The target is the nuclease-related domain-containing protein of Aliicoccus persicus: MIREQREKLQIYEFLYNRLPFSDEEQKELEVLREQEELEAQFEQQLTQIKLDNIEVMWHCSFDDQHSEDIVNVMLATDYCYYLFVLKDLKGTHSINAFNILVNGNNDPVINLHQSKEIYEHFRRTLIDEGKYQRPIILKYVVMNPRFEIRGKGSEVLLRYDDLPYYLKAIESAAKIRKKYRRPL

The starting design is a 63-residue minibinder: MNEFEKFEEFLKGKSLEELEEILEEDSLKVIEEGGFKSSLSRELFQALIDYVYKKLEKEEAKQ

Backbone model:
Amino acid sequence: MIREQREKLQIYEFLYNRLPFSDEEQKELEVLREQEELEAQFEQQLTQIKLDNIEVMWHCSFDDQHSEDIVNVMLATDYCYYLFVLKDLKGTHSINAFNILVNGNNDPVINLHQSKEIYEHFRRTLIDEGKYQRPIILKYVVMNPRFEIRGKGSEVLLRYDDLPYYLKAIESAAKIRKKYRRPL
Amino acid sequence: MNEFEKFEEFLKGKSLEELEEILEEDSLKVIEEGGFKSSLSRELFQALIDYVYKKLEKEEAKQ
Repeated sequence: MIREQREKLQIYEFLYNRLPFSDEEQKELEVLREQEELEAQFEQQLTQIKLDNIEVMWHCSFDDQHSEDIVNVMLATDYCYYLFVLKDLKGTHSINAFNILVNGNNDPVINLHQSKEIYEHFRRTLIDEGKYQRPIILKYVVMNPRFEIRGKGSEVLLRYDDLPYYLKAIESAAKIRKKYRRPL
Repeated sequence: MNEFEKFEEFLKGKSLEELEEILEEDSLKVIEEGGFKSSLSRELFQALIDYVYKKLEKEEAKQ
């Protein structure tokens, strides 16, 4: 599927030069611009794999009145849904006892436990739409090569240097499973 | 013999079906673990993919 910019970003970019923006609107525009840049970088990575057995869906909708995390892109194979939440983080981070990713100043950055809420909202959305259930895998992808984790990592975090190979693992698994029709 | 040469000989000693099983298993492990433990692990995975894809392309060209 061809990726398009979010409509809100397109409207804001048109209005930005023509209307005064409040501080809140300016912050929102900066977030939208950051998200657009991360998605463009991820899309560039997708050009490095064959999508014959992979469906790509951008800006996945789900019923989420309280989540601050956005599923930027989904890759769907016959056997699995892969959900990616893109982040631009740099410098040394660690995971504290509450499963929260913190930066060097001990500021919270990602509540990794909340990945379960995103997973359940997405799963419920698929069920409500009458779609077949498949395993769902969610990853927070850090799209910055200068990101480091001190100590133990997390299975829900995907580092920049690992992303190209992770995508190739998805490609190869989808290709081989389709050829032999092996279940998960 | 160095480690890369041992790796290459391992691959050469496998049938295409065996290589595909190895690649599937390793791919699913990467997916489950969410990454690699080292840059060497990534390089070996890429080498495995390259070898298997090259053999698959040759078999498809033969029809």

The target site spans helical residues from D161 to Y180, strand residues Y82, I137 and K139, and loop residues S154, E155, L157 and L158. Any residue numbered above 63 is the target's, and all others here are the binder's. Every structure and outcome below comes from computation rather than experiment. Each candidate is built on, and compared with, the incumbent, the best design so far.

Problem: Is it correct to say that the G34T candidate is predicted to outperform the starting design?

Solution: No, it is predicted to underperform. Threonine makes this loop position less flexible, but neither design docks convincingly, so contacts cannot explain the result.

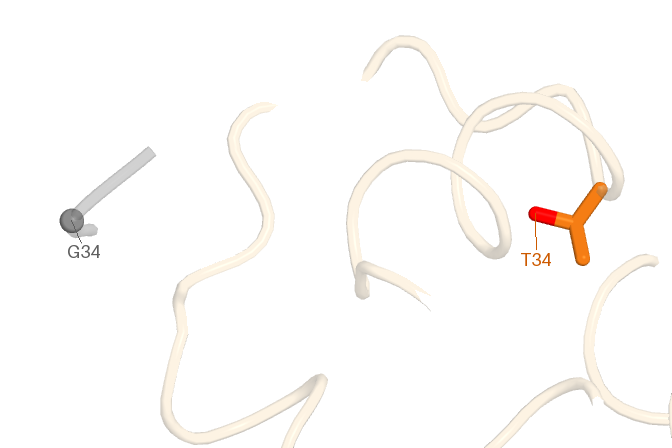
G34T, with the old binder overlaid on the new pose; close-ups show old side chains gray, new ones orange and target residues blue, though none is near enough here. These views use one predicted model apiece and draw its polar contacts as dashes; a bond that most other predictions lack is treated as absent in the text.

Problem: Do I31W and F36D improve predicted recognition of the target?

Solution: No, predicted recognition worsens. They add bulk to helix 2 and negative charge to the following loop, but the binder still lacks a reliable placement, leaving the cause unknown.

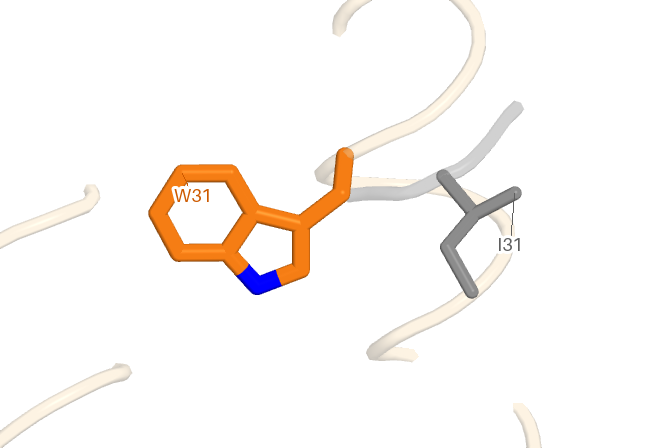
I31W, with the old binder overlaid on the new pose and no target residue near enough to draw.

Problem: Are I31V and F45Q likely to strengthen predicted binding?

Solution: No, they probably weaken it. Both remove hydrophobic surface, from helices 2 and 3 respectively, though the docking remains too uncertain to show whether that matters.

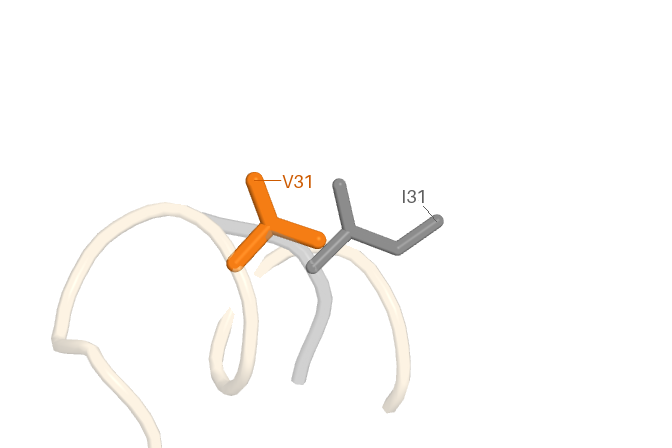
I31V, with the old binder overlaid on the new pose and no target residue near enough to draw.

Problem: Will E17K let the binder engage the target more strongly in the model?

Solution: Yes, far more strongly, as modelled. This charge reversal in helix 2 yields a well-defined complex, yet K17 only grazes Y180, too little to explain the gain. Removing a negative charge from an acidic helix may help indirectly. This candidate becomes the incumbent.

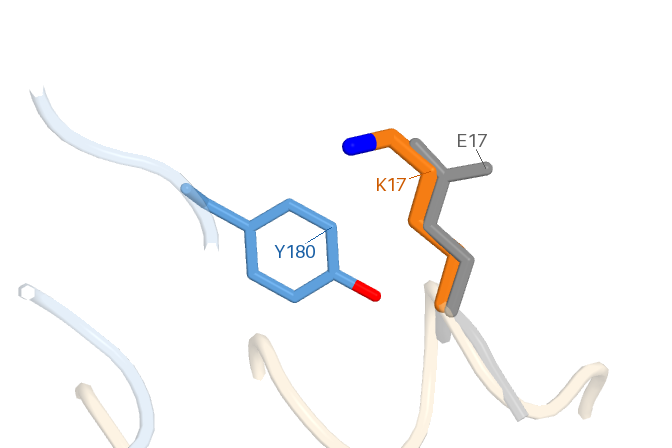
E17K beside the target's Y180.

Problem: Is predicted binding preserved with R42G and Y53M?

Solution: No, it is greatly reduced, and the docking becomes unreliable. In the incumbent's helix 3, R42 forms a salt bridge with D162 and rests against D161 and Y165, while Y53 hydrogen-bonds to E171 and touches S172. Glycine lacks the charge and methionine the hydroxyl, so either loss could be responsible.

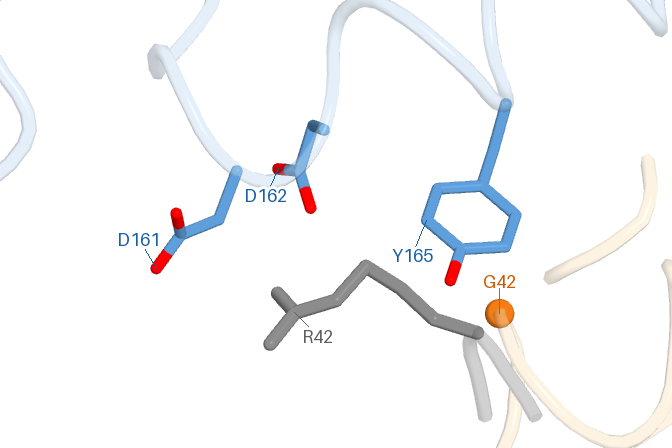
R42G, overlaid on the earlier pose, with the target's D161, D162 and Y165.

Problem: Are E32W and F45I expected to enhance or reduce affinity?

Solution: They are expected to reduce it sharply, and no dependable complex emerges. E32 in helix 2 only brushes K139 and E155, whereas F45 lies against Y165 and A169. Isoleucine may cover that patch poorly, but the bulky W32 could also be at fault.

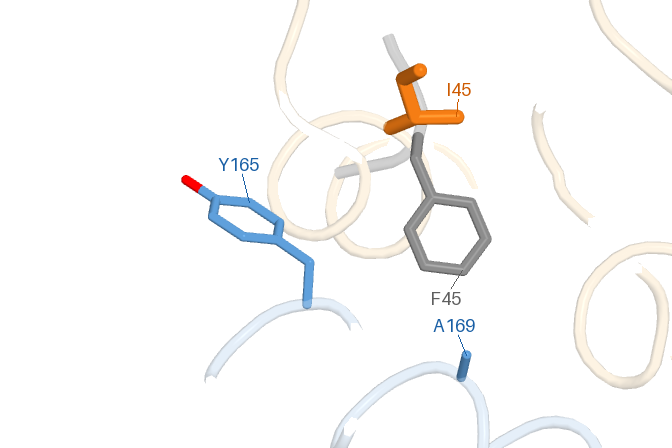
F45I, overlaid on the earlier pose, with the target's Y165 and A169.

Problem: Is it correct to say that the candidate with E33Q and F36P is predicted to outperform the incumbent?

Solution: Yes, it is predicted to do better. Q33, like the glutamate, skims K139 and E155. P36 keeps the loop against D162 and Y165, and although proline cannot donate a backbone hydrogen bond as F36 could, K37 now makes one to D162. Y53 also reaches K168, while S27 leaves A173. A stiffer loop or less repulsion from E155 could explain the gain. Both replacements are carried forward.

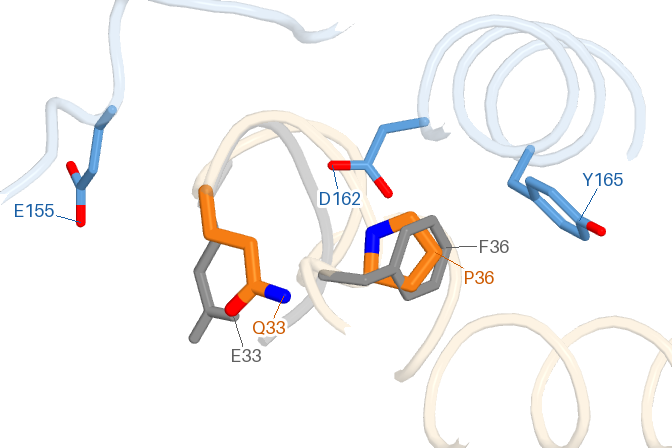
F36P and E33Q with the target's E155, D162 and Y165.

Problem: Do F4V and L56M improve predicted recognition of the target?

Solution: Yes, predicted recognition improves. Position 4 in helix 1 has no lasting target contact with either residue. In helix 3, L56 only grazes K175 and K179, whereas the longer, flexible methionine settles against K175 and I176. That fit is a plausible cause, though F4V may contribute indirectly. Both join the incumbent.

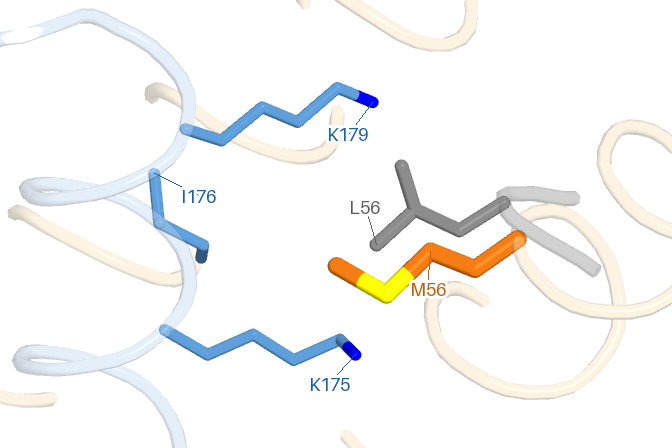
L56M with the target's K175, I176 and K179.

Problem: Are K37N and R42F likely to strengthen predicted binding?

Solution: No, they probably weaken it greatly. Both the backbone hydrogen bond from 37 and the salt bridge from 42 to D162 disappear, and Y53 leaves K168 and E171. F42 meets P164 and Y165, but new nonpolar contact apparently cannot make up for these losses.

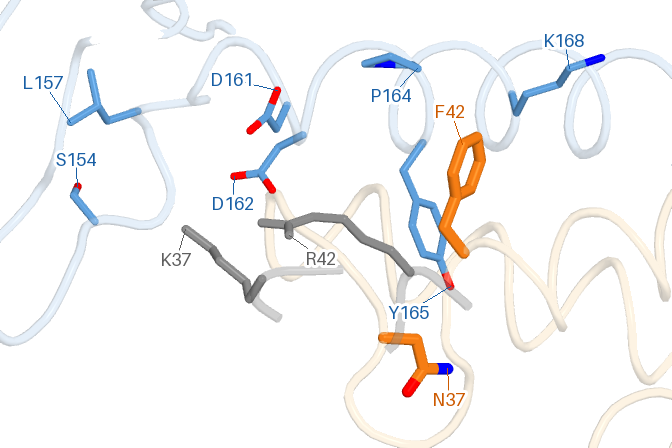
R42F and K37N with target residues including D161, D162, P164 and Y165.

Problem: Will F45W let the binder engage the target more strongly in the model?

Solution: No, far less strongly, as modelled. Tryptophan still contacts Y165 and A169, but V30 loses Y166, and P36 and K37 both lose D162. The larger ring probably pushes neighbouring parts of the binder out of position.

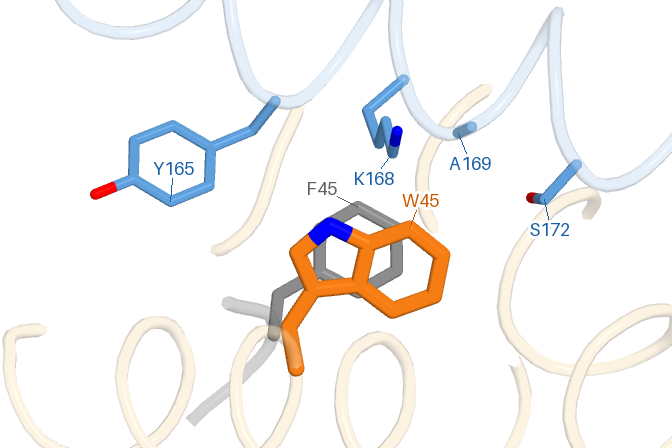
F45W with the target's Y165, K168, A169 and S172.

Problem: Is predicted binding preserved with I31L and P36A?

Solution: No, it falls steeply. L31 retains isoleucine's neighbours Y82, Y166, A169 and I170 but loses the backbone hydrogen bond to Y166. A36 keeps Y165 but leaves D162, and K37 loses its bond there too. New hydrogen bonds from R42 to D161 and Q46 to K168 do not compensate. Either the altered branching or a looser loop may be to blame.

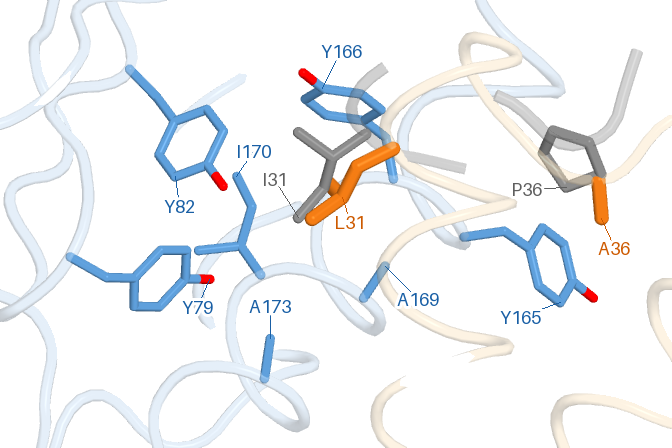
I31L and P36A with target residues including Y82, Y165, Y166, A169 and I170.

Problem: Are K37Q and R42L expected to enhance or reduce affinity?

Solution: They are expected to reduce it greatly. Q37 has no persistent target contact, and L42 trades the salt bridge for contact with P164, Y165 and K168. As with K37N and R42F, D162 loses its polar partners, suggesting that this acidic spot is poorly served by neutral replacements.

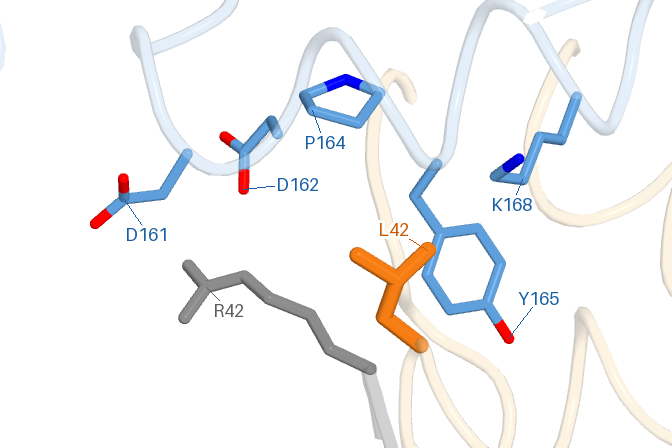
R42L with the target's D161, D162, P164, Y165 and K168.

Problem: Is it correct to say that the candidate with G35I and I49L is predicted to outperform the incumbent?

Solution: No, it is predicted to do far worse, with no trustworthy docking. G35 sits in the loop, lightly touching L158, D162 and Y166, where isoleucine may crowd the target or strain the backbone. Reshaping I49, which rests on K168 from helix 3, could also hurt.

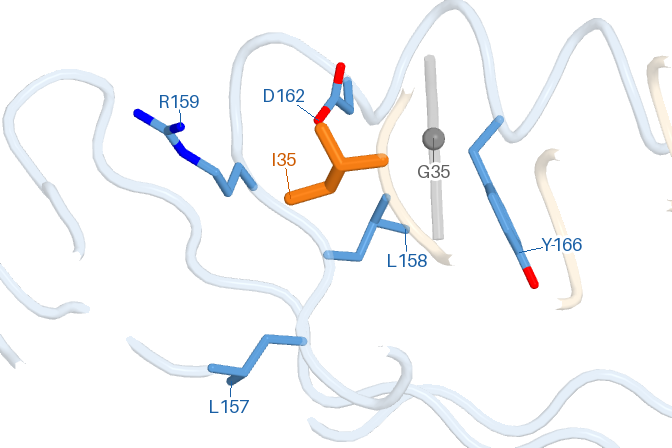
G35I, overlaid on the earlier pose, with target residues including L158, D162 and Y166.

Problem: Does K17R improve predicted recognition of the target?

Solution: No, predicted recognition is about the same. Arginine makes fuller contact with Y180 and Y53 gains K175, while Q46 loses Y165. Either positive residue seems to serve here, and the incumbent keeps K17.

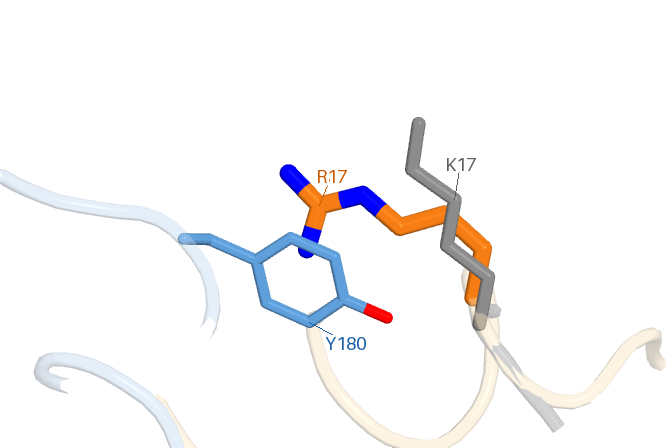
K17R beside the target's Y180.

Problem: Are K37M and F45W likely to strengthen predicted binding?

Solution: No, they probably weaken it greatly. M37 keeps the backbone bond to D162 and adds contact with Y165, and W45 stays on Y165 and A169. However, P36 loses D162 and Y165, and Q46 loses Y165. Since F45W alone is very damaging, it may be explanation enough.

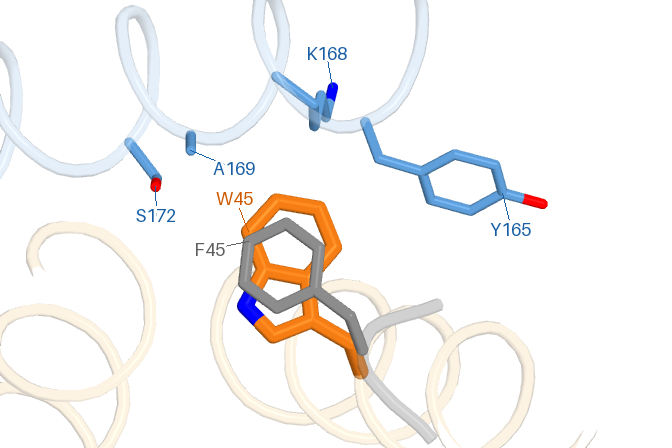
F45W with the target's Y165, K168, A169 and S172.

Problem: Will V30I and G35M let the binder engage the target more strongly in the model?

Solution: No, far less strongly, as modelled, and the placement becomes uncertain. V30 in helix 2 fits against Y166 and A169, while G35 lies lightly against the target. Both replacements add bulk, so crowding is plausible at either position.

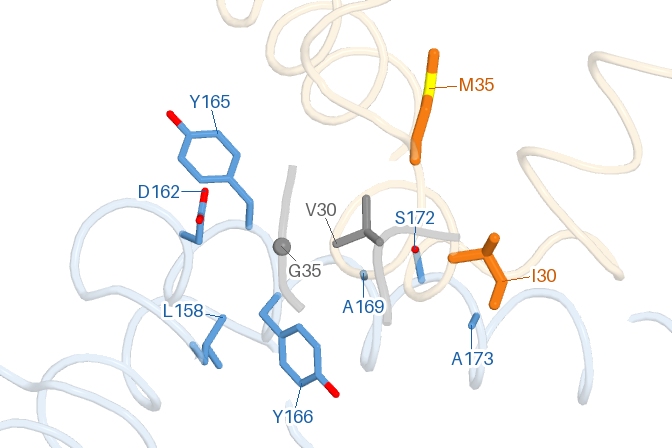
V30I and G35M, overlaid on the earlier pose, with target residues including L158, D162, Y166 and A169.

The best design overall carries F4V, E17K, E33Q, F36P and L56M, and is predicted to bind far better than the start: MNEVEKFEEFLKGKSLKELEEILEEDSLKVIEQGGPKSSLSRELFQALIDYVYKKMEKEEAKQ

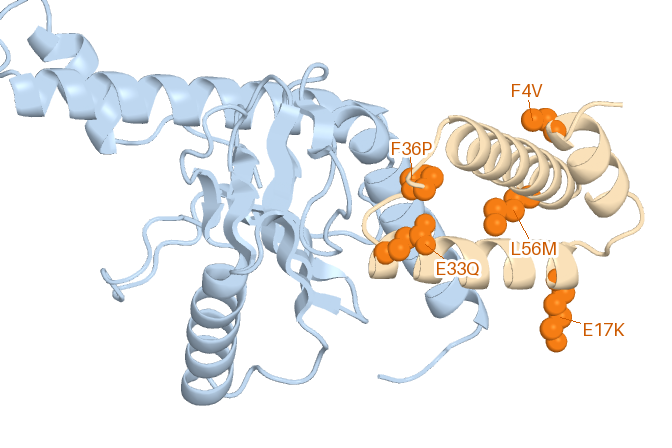
The final complex, with the target pale blue, the binder pale orange and side chains changed from the start as orange spheres.

The predictions favor a close-fitting hydrophobic centre: V30 against Y166 and A169, I31 reaching Y82 and I170 as well, F45 on Y165 and A169, and I49 on K168. At the acidic end, they favor arginine at 42 for D162, beside a G35, P36, K37 loop whose backbone also bonds to it. Y53 supplies a hydrogen bond to E171, and M56 a flexible nonpolar chain against K175 and I176. At the basic end, E20 and E24 pair with K179 and R177, though neither is varied here, and position 17 does better with lysine or arginine than with glutamate.

The clearest thing to avoid is tryptophan at 45. Removing the charge at 42, enlarging G35 and reshaping V30 or I31 also look unfavorable, although that evidence comes only from paired replacements.